# Mutating a minibinder against a GntR family regulator

The target was a GntR family transcriptional regulator from Actinomycetota.

Target sequence: MDTNWSVRLDTETRTLGARTAARLRELIRDGVLAPGTRLPAEPELARRLGVSRPTLRAAVTELIGDLLLVRRRGVGTFVSAAPRPAHGLERLTGTGRGITLVGRRPGTTGLRVRHVVADPALAAHLHVDPGSPVVHLTRTRTADGVPVAHCAEWIPAGLLPEPTALDAFGAEDSLHDRLAALGLPLRQAVARLVPVTPDADLRDRLHLASDAPLLLLEQRHFAVDPGDRVALFSRHWYDTDRIDLELVRRG

Starting binder sequence: MDEDEIQFIIVRVASEMFKKGLSKELKALVERIDGKTYIAFAAIYLDDEEILEEIIKKVIDDSNS

Computed backbone of the complex, before any changes:
């Protein structure tokens, strides 16, 4: 735990805060900052990372929001301990079945696979430079033909073995399985869930009669690699009145 | 557990919280360790962690029934 280390971030396009957060995430993943241990005090940690204290504070705030760090008032900031068994999903798989998820026919409409460049906001989400090539995949999930969720996925194209690796992606394919097959198995995700007001495009795609709030699930998924890289950024919008229509298991 | 099932659980916990007026934002961390999936939740601006635990338990129990 008291290993002496320091790093220097060299960034031209992301904020230093975002790059600092990415570096800290790597140190946590690699065990340099071990689960359950206390971080060095902010002045010392900023010095080790070669950043200002405000830059470090922004990065720490992000990681606390992502549940990778925990602040204990009057004590310090700690790396989150290993996931607690009480929230482990092995308790859900005693029989191995989410059987209540069936009863409707799964479907997909509007699949598009497009090649885009990252604007500054997307670049920040993906931890890439603005202008970087990105694969943008969208589809609307249905149950018995009724739209239940609209899904948008962004993958940094630079992580793929070739730029066209996802061009043949099928409407019913698992993106996670496809990325794993391409050498990008996803191990960790940080998620944010908030109610949002749909715009006209979402209302059209989900066949909504009103602007009643949707539930946005926003995720960053991290691949297993020594860089702890964001391999997938996603936004899924769920109709809150239709949440019980539920995704059907695809096997 | 596949990713659709994980997302369903997270969405159901968030939906229950929002329906009860308990929070405006839920965070989750998903980790896969040794073939098992773990989810940690934190509700923004919720002081009572026991009610969040009750919601999580309800969602898990409903998914198993």
């Amino acid at each position: 735990m008291d290993t002496n280390w320091s790093v220097r971030l060299d960034t031209e396009t992301r904020t230093l805060g975002a790059r600092t957060a990415a570096r800290l995430r790597e140190l946590i993943r690699d065990g340099v900052l071990a689960p359950g241990t206390r971080l060095p005090a902010e002045p010392e940690l900023a010095r080790r990372l070669g950043v200002s204290r405000p830059t470090l504070r922004a990065a720490v705030t992000e990681l606390i929001g992502d549940l990778l760090l925990v602040r204990r008032r009057g004590v310090g900031t700690f790396v989150s301990a290993a996931p607690r068994p009480a929230h482990g999903l092995e308790r859900l798989t005693g029989t191995g079945r989410g059987i209540t998820l069936v009863g409707r026919r799964p479907g997909t409409t509007g699949l598009r696979v497009r090649h885009v460049v990252a604007d500054p906001a997307l670049a920040a989400h993906l931890h890439v430079d603005p202008g970087s090539p990105v694969v943008h995949l969208t589809r609307t999930r249905t149950a018995d033909g009724v739209p239940v969720a609209h899904c948008a996925e962004w993958i940094p194209a630079g992580l793929l073995p070739e730029p066209t690796a996802l061009d043949a992606f099928g409407a019913e394919d698992s993106l996670h399985d496809r990325l794993a097959a391409l050498g990008l198995p996803l191990r960790q995700a940080v998620a944010r869930l908030v109610p949002v007001t749909p715009d006209a495009d979402l209302r059209d795609r989900l066949h909504l009669a009103s602007d009643a709030p949707l539930l946005l699930l926003e995720q960053r998924h991290f691949a297993v690699d020594p860089g702890d890289r964001v391999a997938l950024f996603s936004r899924h919008w769920y109709d809150t009145d239709r949440i019980d229509l539920e995704l059907v298991r695809r096997g | 557990m596949d990713e659709d099932e994980i997302q369903f659980i997270i969405v159901r916990v968030a939906s229950e919280m929002f329906k009860k007026g308990l929070s405006k934002e839920l965070k989750a961390l998903v980790e896969r360790i040794d073939g098992k999936t773990y989810i940690a939740f934190a509700a923004i601006y919720l002081d009572d962690e026991e009610i969040l635990e009750e919601i999580i338990k309800k969602v898990i129990d409903d998914s198993n029934s």

Every structure and every effect on binding described here came from computation rather than experiment.

Trial 1. The starting binder, the first parent sequence, received glutamate in place of Phe8 and phenylalanine in place of Leu29. Predicted affinity fell. On the binder's first strand, Leu29 had rested against target Leu67, Leu68 and Gln188, whereas the larger ring met Arg84 and Val190. Position 8, in the first helix, traded a faint contact with target Ile243 for one with Ile99, and the binder shifted. Either the added bulk or a charge beside a nonpolar residue could have been responsible.

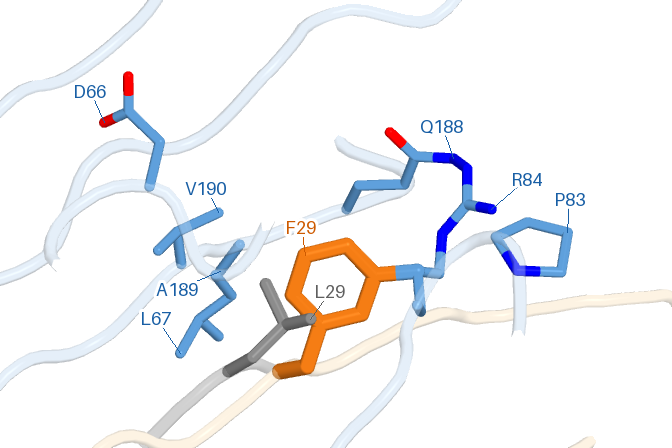
Phenylalanine in place of Leu29, with the old side chain gray, the new one orange and target residues, including Leu67, Arg84 and Val190, blue. Dashes in these pictures mark polar contacts in a single prediction; the text goes by what most predictions agree on, which may be fewer bonds.

Trial 2. Threonine in place of Gln7 and glutamine in place of Glu31 left predicted affinity about the same. From the first helix, Gln7 had lain against target Leu217 and hydrogen-bonded to Gln219 and His236. The shorter threonine lost both bonds, suggesting that they contributed little net stability. Position 31, on the first strand, only grazed the target in either form. The parent sequence was kept.

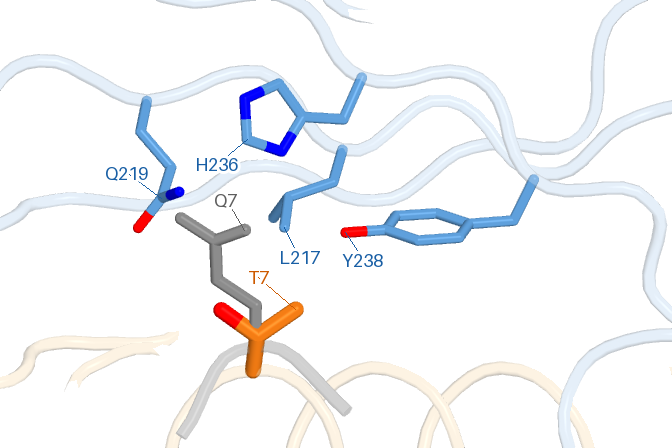
Threonine in place of Gln7, with target Leu217, Gln219, His236 and Tyr238.

Trial 3. Lysine in place of Ala42 and leucine in place of Asn64 were predicted to boost binding. Near the end of the second helix, Asn64 had scarcely reached target Arg91 and Leu92, while leucine settled against Leu92. Lys42, on the second strand, kept alanine's contact with target Leu67, and binder Glu25 gained a salt bridge to target Arg192. Both new side chains offered more hydrocarbon to a target leucine, which may have helped, although neither could be credited alone. This variant became the parent sequence.

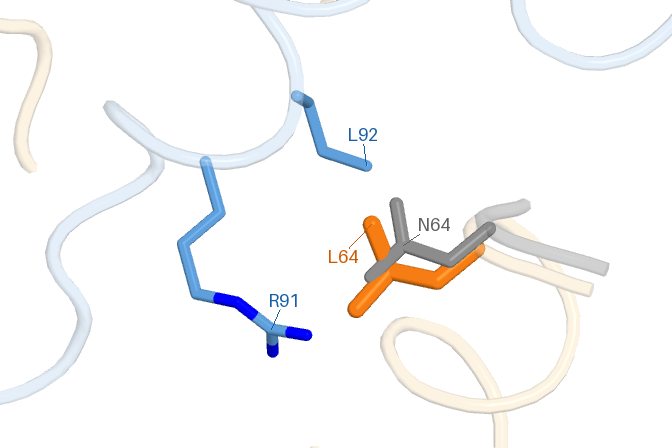
Leucine in place of Asn64, with target Arg91 and Leu92.

Trial 4. With leucine in place of Ile10 and arginine in place of Lys27, predicted affinity rose. In the first helix, Ile10 had touched target Leu193; leucine, which branches farther from the backbone, reached Leu217 as well. On the first strand, Arg27 preserved lysine's hydrogen bond to the backbone of target Gly65 and also lay against Arg192. These additions may have outweighed the contacts lost by binder Phe8 and Ile9. Both mutations were carried into the parent sequence.

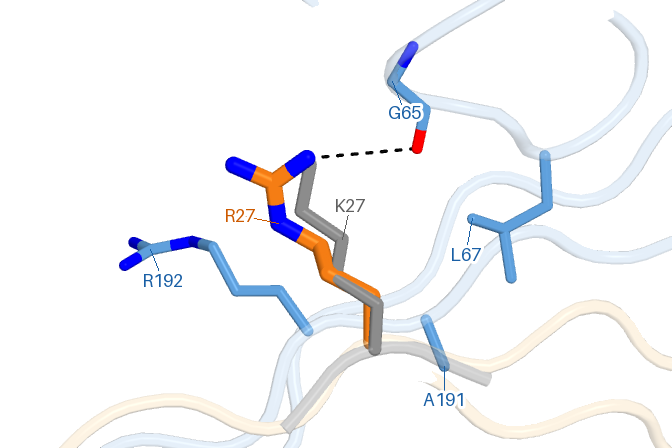
Arginine in place of Lys27, with target Gly65, Leu67, Ala191 and Arg192.

Trial 5. Asparagine in place of Lys24 and glutamate in place of Ile51 made little difference to predicted binding. Loop position 24 only skirted target Leu193, Val194 and Pro195 before and after, and position 51, in the second helix, never held a lasting contact. Although the binder shifted, both positions appeared peripheral. Neither mutation was retained.

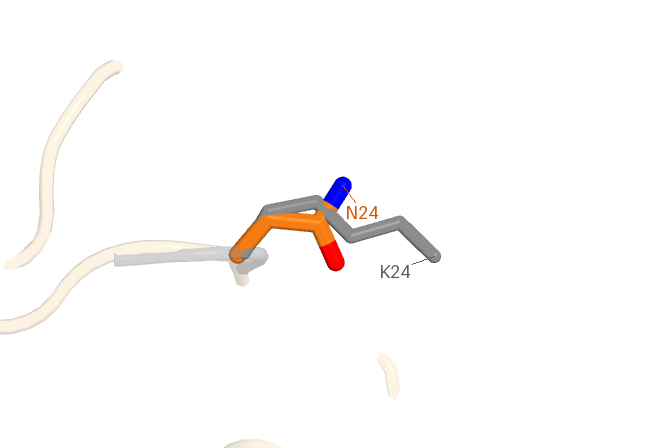
Asparagine in place of Lys24, with no target residue near enough to be shown.

Trial 6. Tryptophan in place of Leu26 and tyrosine in place of Leu64 were predicted to diminish binding greatly. On the first strand, Leu26 had met target Leu193 through both a backbone hydrogen bond and its side chain. Tryptophan kept only the bond, and binder Leu10 also lost hold of that target leucine. Tyr64 stayed on target Leu92 but exchanged Arg91 for Gly98. Disrupted packing around target Leu193 was a plausible cause, though the tyrosine may have contributed. The pair was discarded.

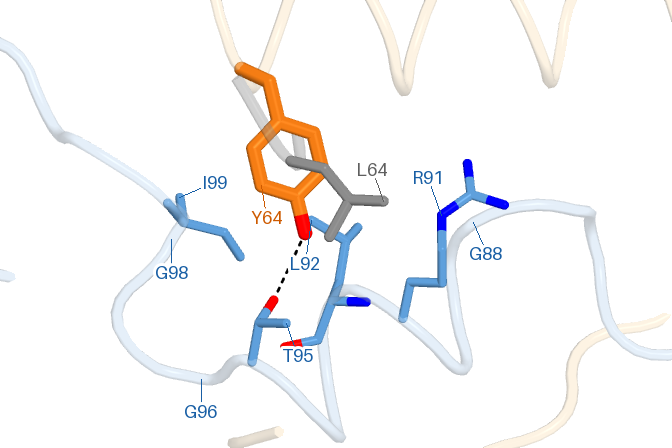
Tyrosine in place of Leu64, with target residues including Arg91, Leu92 and Gly98.

Trial 7. Glutamate was put in place of both Gln7 and Ile33, and predicted affinity held steady. Glu7, nearly identical to glutamine in shape, kept the contact with target Leu217 and the hydrogen bonds that Gln7 by then made to target His236 and Tyr238. On the first strand, Glu33 formed a salt bridge with target Arg84, where isoleucine had lacked a steady partner. Such bridges often barely repay the cost of taking charges out of water. The parent sequence stood.

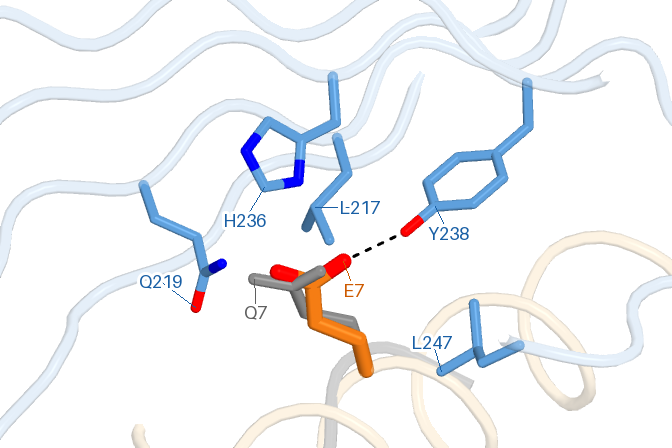
Glutamate in place of Gln7, with target residues including Leu217, His236 and Tyr238.

Trial 8. Glycine in place of both Lys36 and Tyr45 had no appreciable effect on predicted binding. Lys36, on the second strand, had leaned on target Glu90, and glycine gave up this apparently dispensable contact. Loop position 45 had no persistent partner on the target either way. The mutations were not adopted.

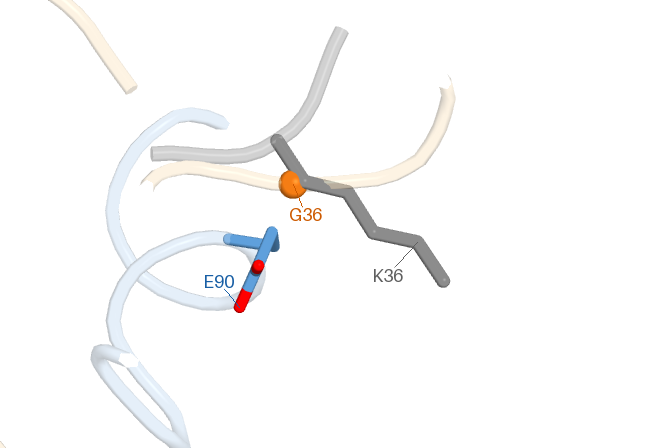
Glycine in place of Lys36, with target Glu90.

Trial 9. Serine in place of Phe8 was combined with glycine in place of Lys36. Predicted affinity fell sharply. Phe8 had rested on target Leu247, but serine found no stable contact; the binder moved, and its Val11 separated from target Ile243. Gly36 again lost target Glu90, but because trial 8 had tolerated that mutation, removal of the hydrophobic ring was the likelier cause. The parent sequence was kept.

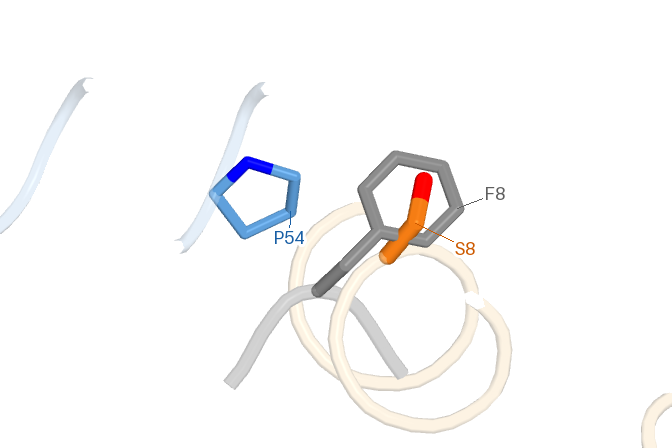
Serine in place of Phe8, with target Pro54 and the old binder overlaid on the new pose.

Trial 10. With phenylalanine in place of Ala14 and glutamine in place of Ile39, predicted affinity fell steeply, and the pair was dropped. Ala14, in the first helix, had fitted against target Leu193 and Leu215. Ile39, on the second strand, had touched target Leu89 and made a backbone hydrogen bond with His87. The variant could not be placed reliably, so its contacts were unknown, but a ring may have crowded the first site, or an amide suited the second poorly.

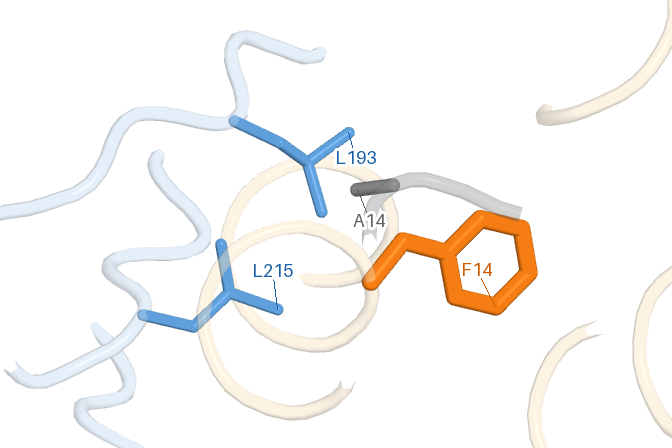
Phenylalanine in place of Ala14, overlaid on the parent's pose, with target Leu193 and Leu215.

Trial 11. Phenylalanine in place of Ile9 and glutamine in place of Leu26 were predicted to diminish binding severely. Ile9, in the first helix, had contacted target Leu92, while binder Leu26 had covered target Leu193. No dependable binding arrangement emerged, and the variant was set aside. Together with trial 6, this suggested that position 26 favored a medium-sized nonpolar side chain, although both trials included a second mutation.

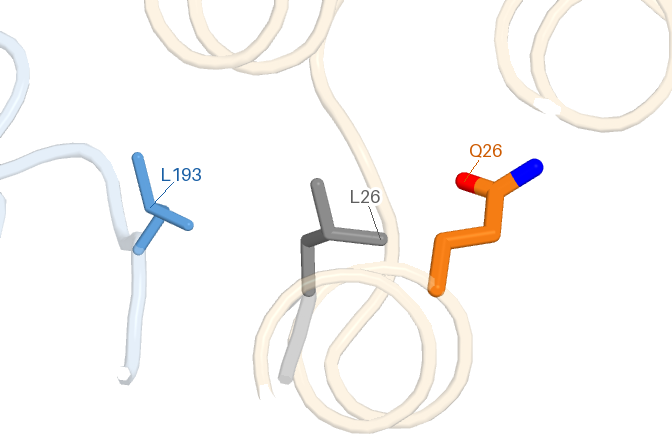
Glutamine in place of Leu26, overlaid on the parent's pose, with target Leu193.

Trial 12. Glutamine in place of Ala28 and lysine in place of Glu31 brought a large fall in predicted affinity, and neither was kept. Along the binder's first strand, Ala28 had paired its backbone with target Ala191, and Glu31 had touched target Pro83. The variant's position on the target was uncertain. Glutamine may have been too long for the space beside the paired strands, or the charge reversal may have been unfavorable.

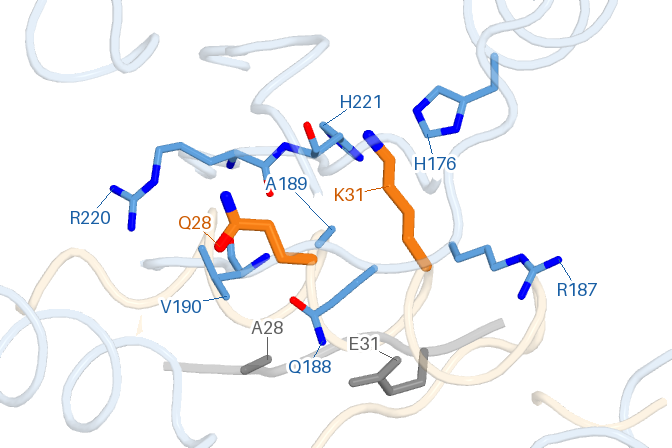
Glutamine in place of Ala28 and lysine in place of Glu31, overlaid on the parent's pose, with target residues including Arg187 through Val190 and His221.

Trial 13. The binder received aspartate in place of Glu3 and threonine in place of Ile33. Predicted affinity fell far below that of the parent sequence, which was retained. Glu3, early in the first helix, had lain against target His176, while binder Ile33 had no steady contact. The variant yielded no trustworthy complex, and these sparse contacts did not explain so large a loss.

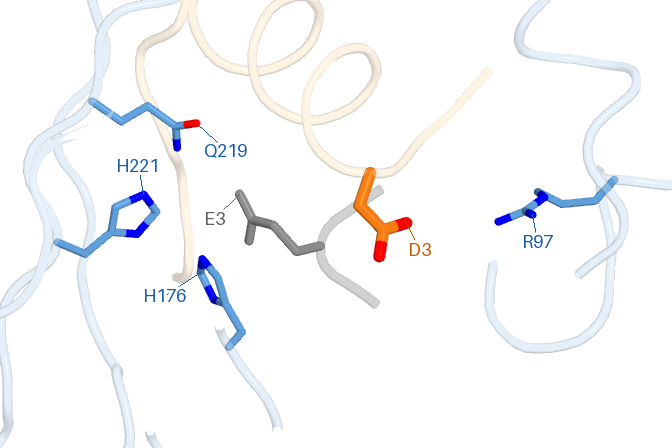
Aspartate in place of Glu3, overlaid on the parent's pose, with target Arg97, His176, Gln219 and His221.

Trial 14. Alanine in place of Arg12 and leucine in place of Ile56 were predicted to diminish binding greatly and were discarded. Arg12, in the first helix, had only brushed target Ile243 and Leu247, and Ile56, in the second, had rested on target His87. With no reliable placement for the variant, the cause remained unclear.

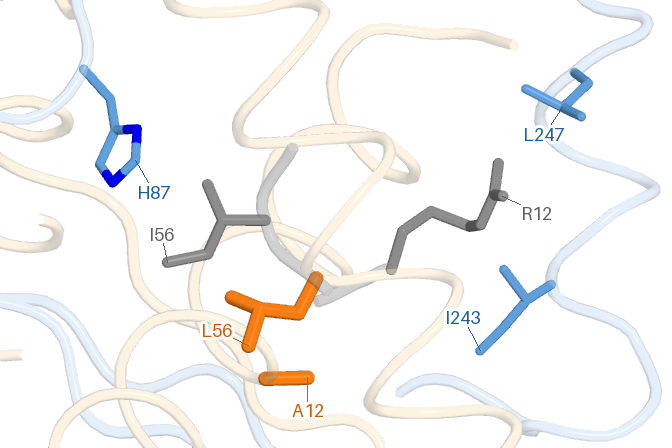
Alanine in place of Arg12 and leucine in place of Ile56, overlaid on the parent's pose, with target His87, Ile243 and Leu247.

Trial 15. With glycine in place of Asp2 and aspartate in place of Phe18, predicted affinity fell. From the first helix, Phe18 had spread across target Leu193, Val194, Pro195 and Leu215, whereas the small, charged aspartate hardly reached Pro195. Loop position 2 made no lasting contact in either form, so uncovering this hydrophobic patch was the probable cause. The parent sequence was unchanged.

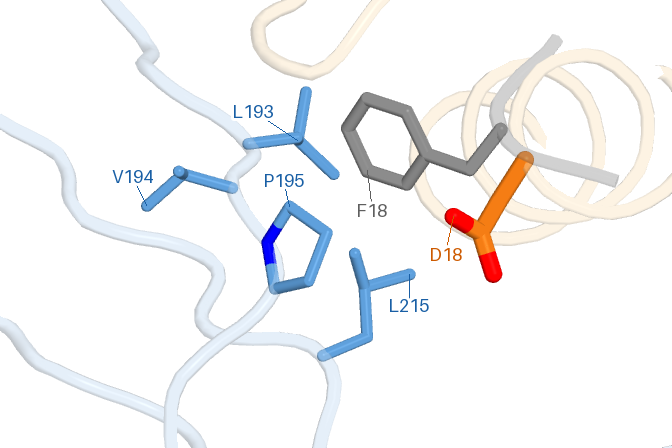
Aspartate in place of Phe18, with target Leu193, Val194, Pro195 and Leu215.

Trial 16. Glutamine in place of Arg27 and phenylalanine in place of Leu29 were predicted to diminish binding. Gln27 lost both the hydrogen bond to target Gly65 and the contact with Arg192. Phe29 kept target Leu67 and Gln188 and added Ala82 and Val190, but binder Lys42 moved off target Leu67. Either the missing arginine or the larger ring, also present in trial 1, could have accounted for the decline. Neither mutation was carried forward.

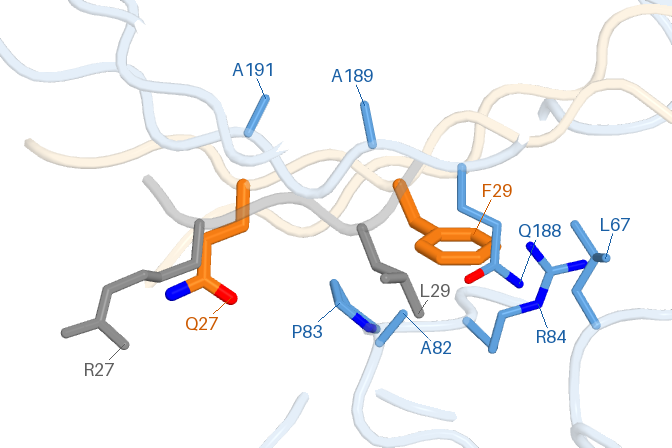
Glutamine in place of Arg27 and phenylalanine in place of Leu29, with target residues including Leu67, Ala82, Pro83 and Gln188.

Trial 17. Aspartate in place of both Gln7 and Leu64 left predicted affinity essentially level, and the parent sequence was kept. Asp7 stayed against target Leu217 and hydrogen-bonded to Gln219 instead of His236 and Tyr238. Asp64 lost the contacts with target Arg91 and Leu92. Either Leu64 mattered little, or gains elsewhere compensated, such as a salt bridge from binder Asp4 to target Arg141.

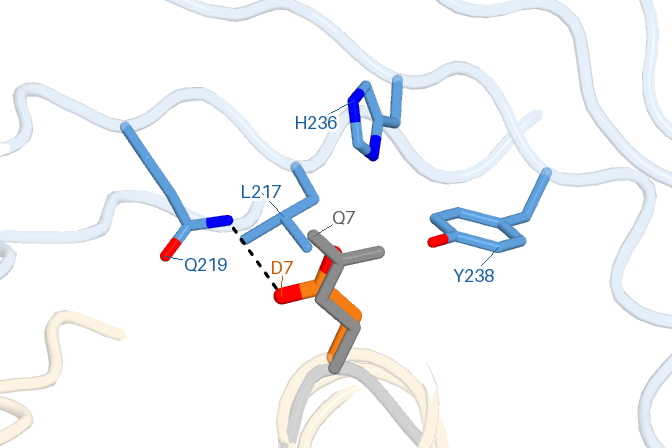
Aspartate in place of Gln7, with target Leu217, Gln219, His236 and Tyr238.

The best design was the parent sequence established in trial 4. It carried Leu10, Arg27, Lys42 and Leu64, and its predicted affinity was far above that of the starting binder.

Final binder sequence: MDEDEIQFILVRVASEMFKKGLSKELRALVERIDGKTYIAFKAIYLDDEEILEEIIKKVIDDSLS

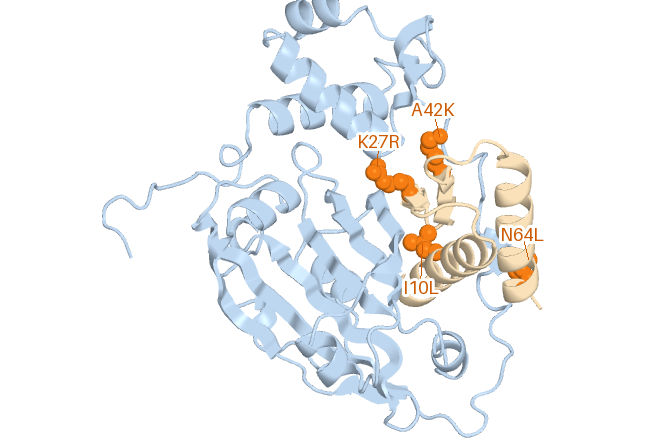
The final complex, with the target pale blue, the binder pale orange and the side chains that differ from the start as orange spheres.

Overall, the predictions favored a binder that combined backbone pairing with closely fitted nonpolar side chains. Binder residues 26, 28, 30 and 32 hydrogen-bonded along the target strand from Leu193 to Arg187, while binder residues 37 and 39 paired with target Leu89 and His87. The binder's Leu10, Val11, small Ala14, aromatic Phe18 and medium-sized Leu26 covered the hydrophobic surface around target Leu193, Leu215 and Leu217, and its Phe8 supplied a ring for target Leu247. Long, basic side chains at binder positions 27 and 42 belonged to the favored pairs, as did Leu64, whose own value was uncertain. Position 7 accepted several polar side chains, and positions 24, 36, 45 and 51 tolerated the replacements tried.

The predictions disfavored small or charged residues in place of the binder's rings at 8 and 18, added bulk at 14, 28 or 29, and a very large or polar residue at 26. Even conservative mutations at 3 and 56 appeared in variants with large predicted losses. Because mutations always came in pairs, these preferences remained inferences, with the clearest support for keeping large hydrophobic side chains at binder positions 8 and 18.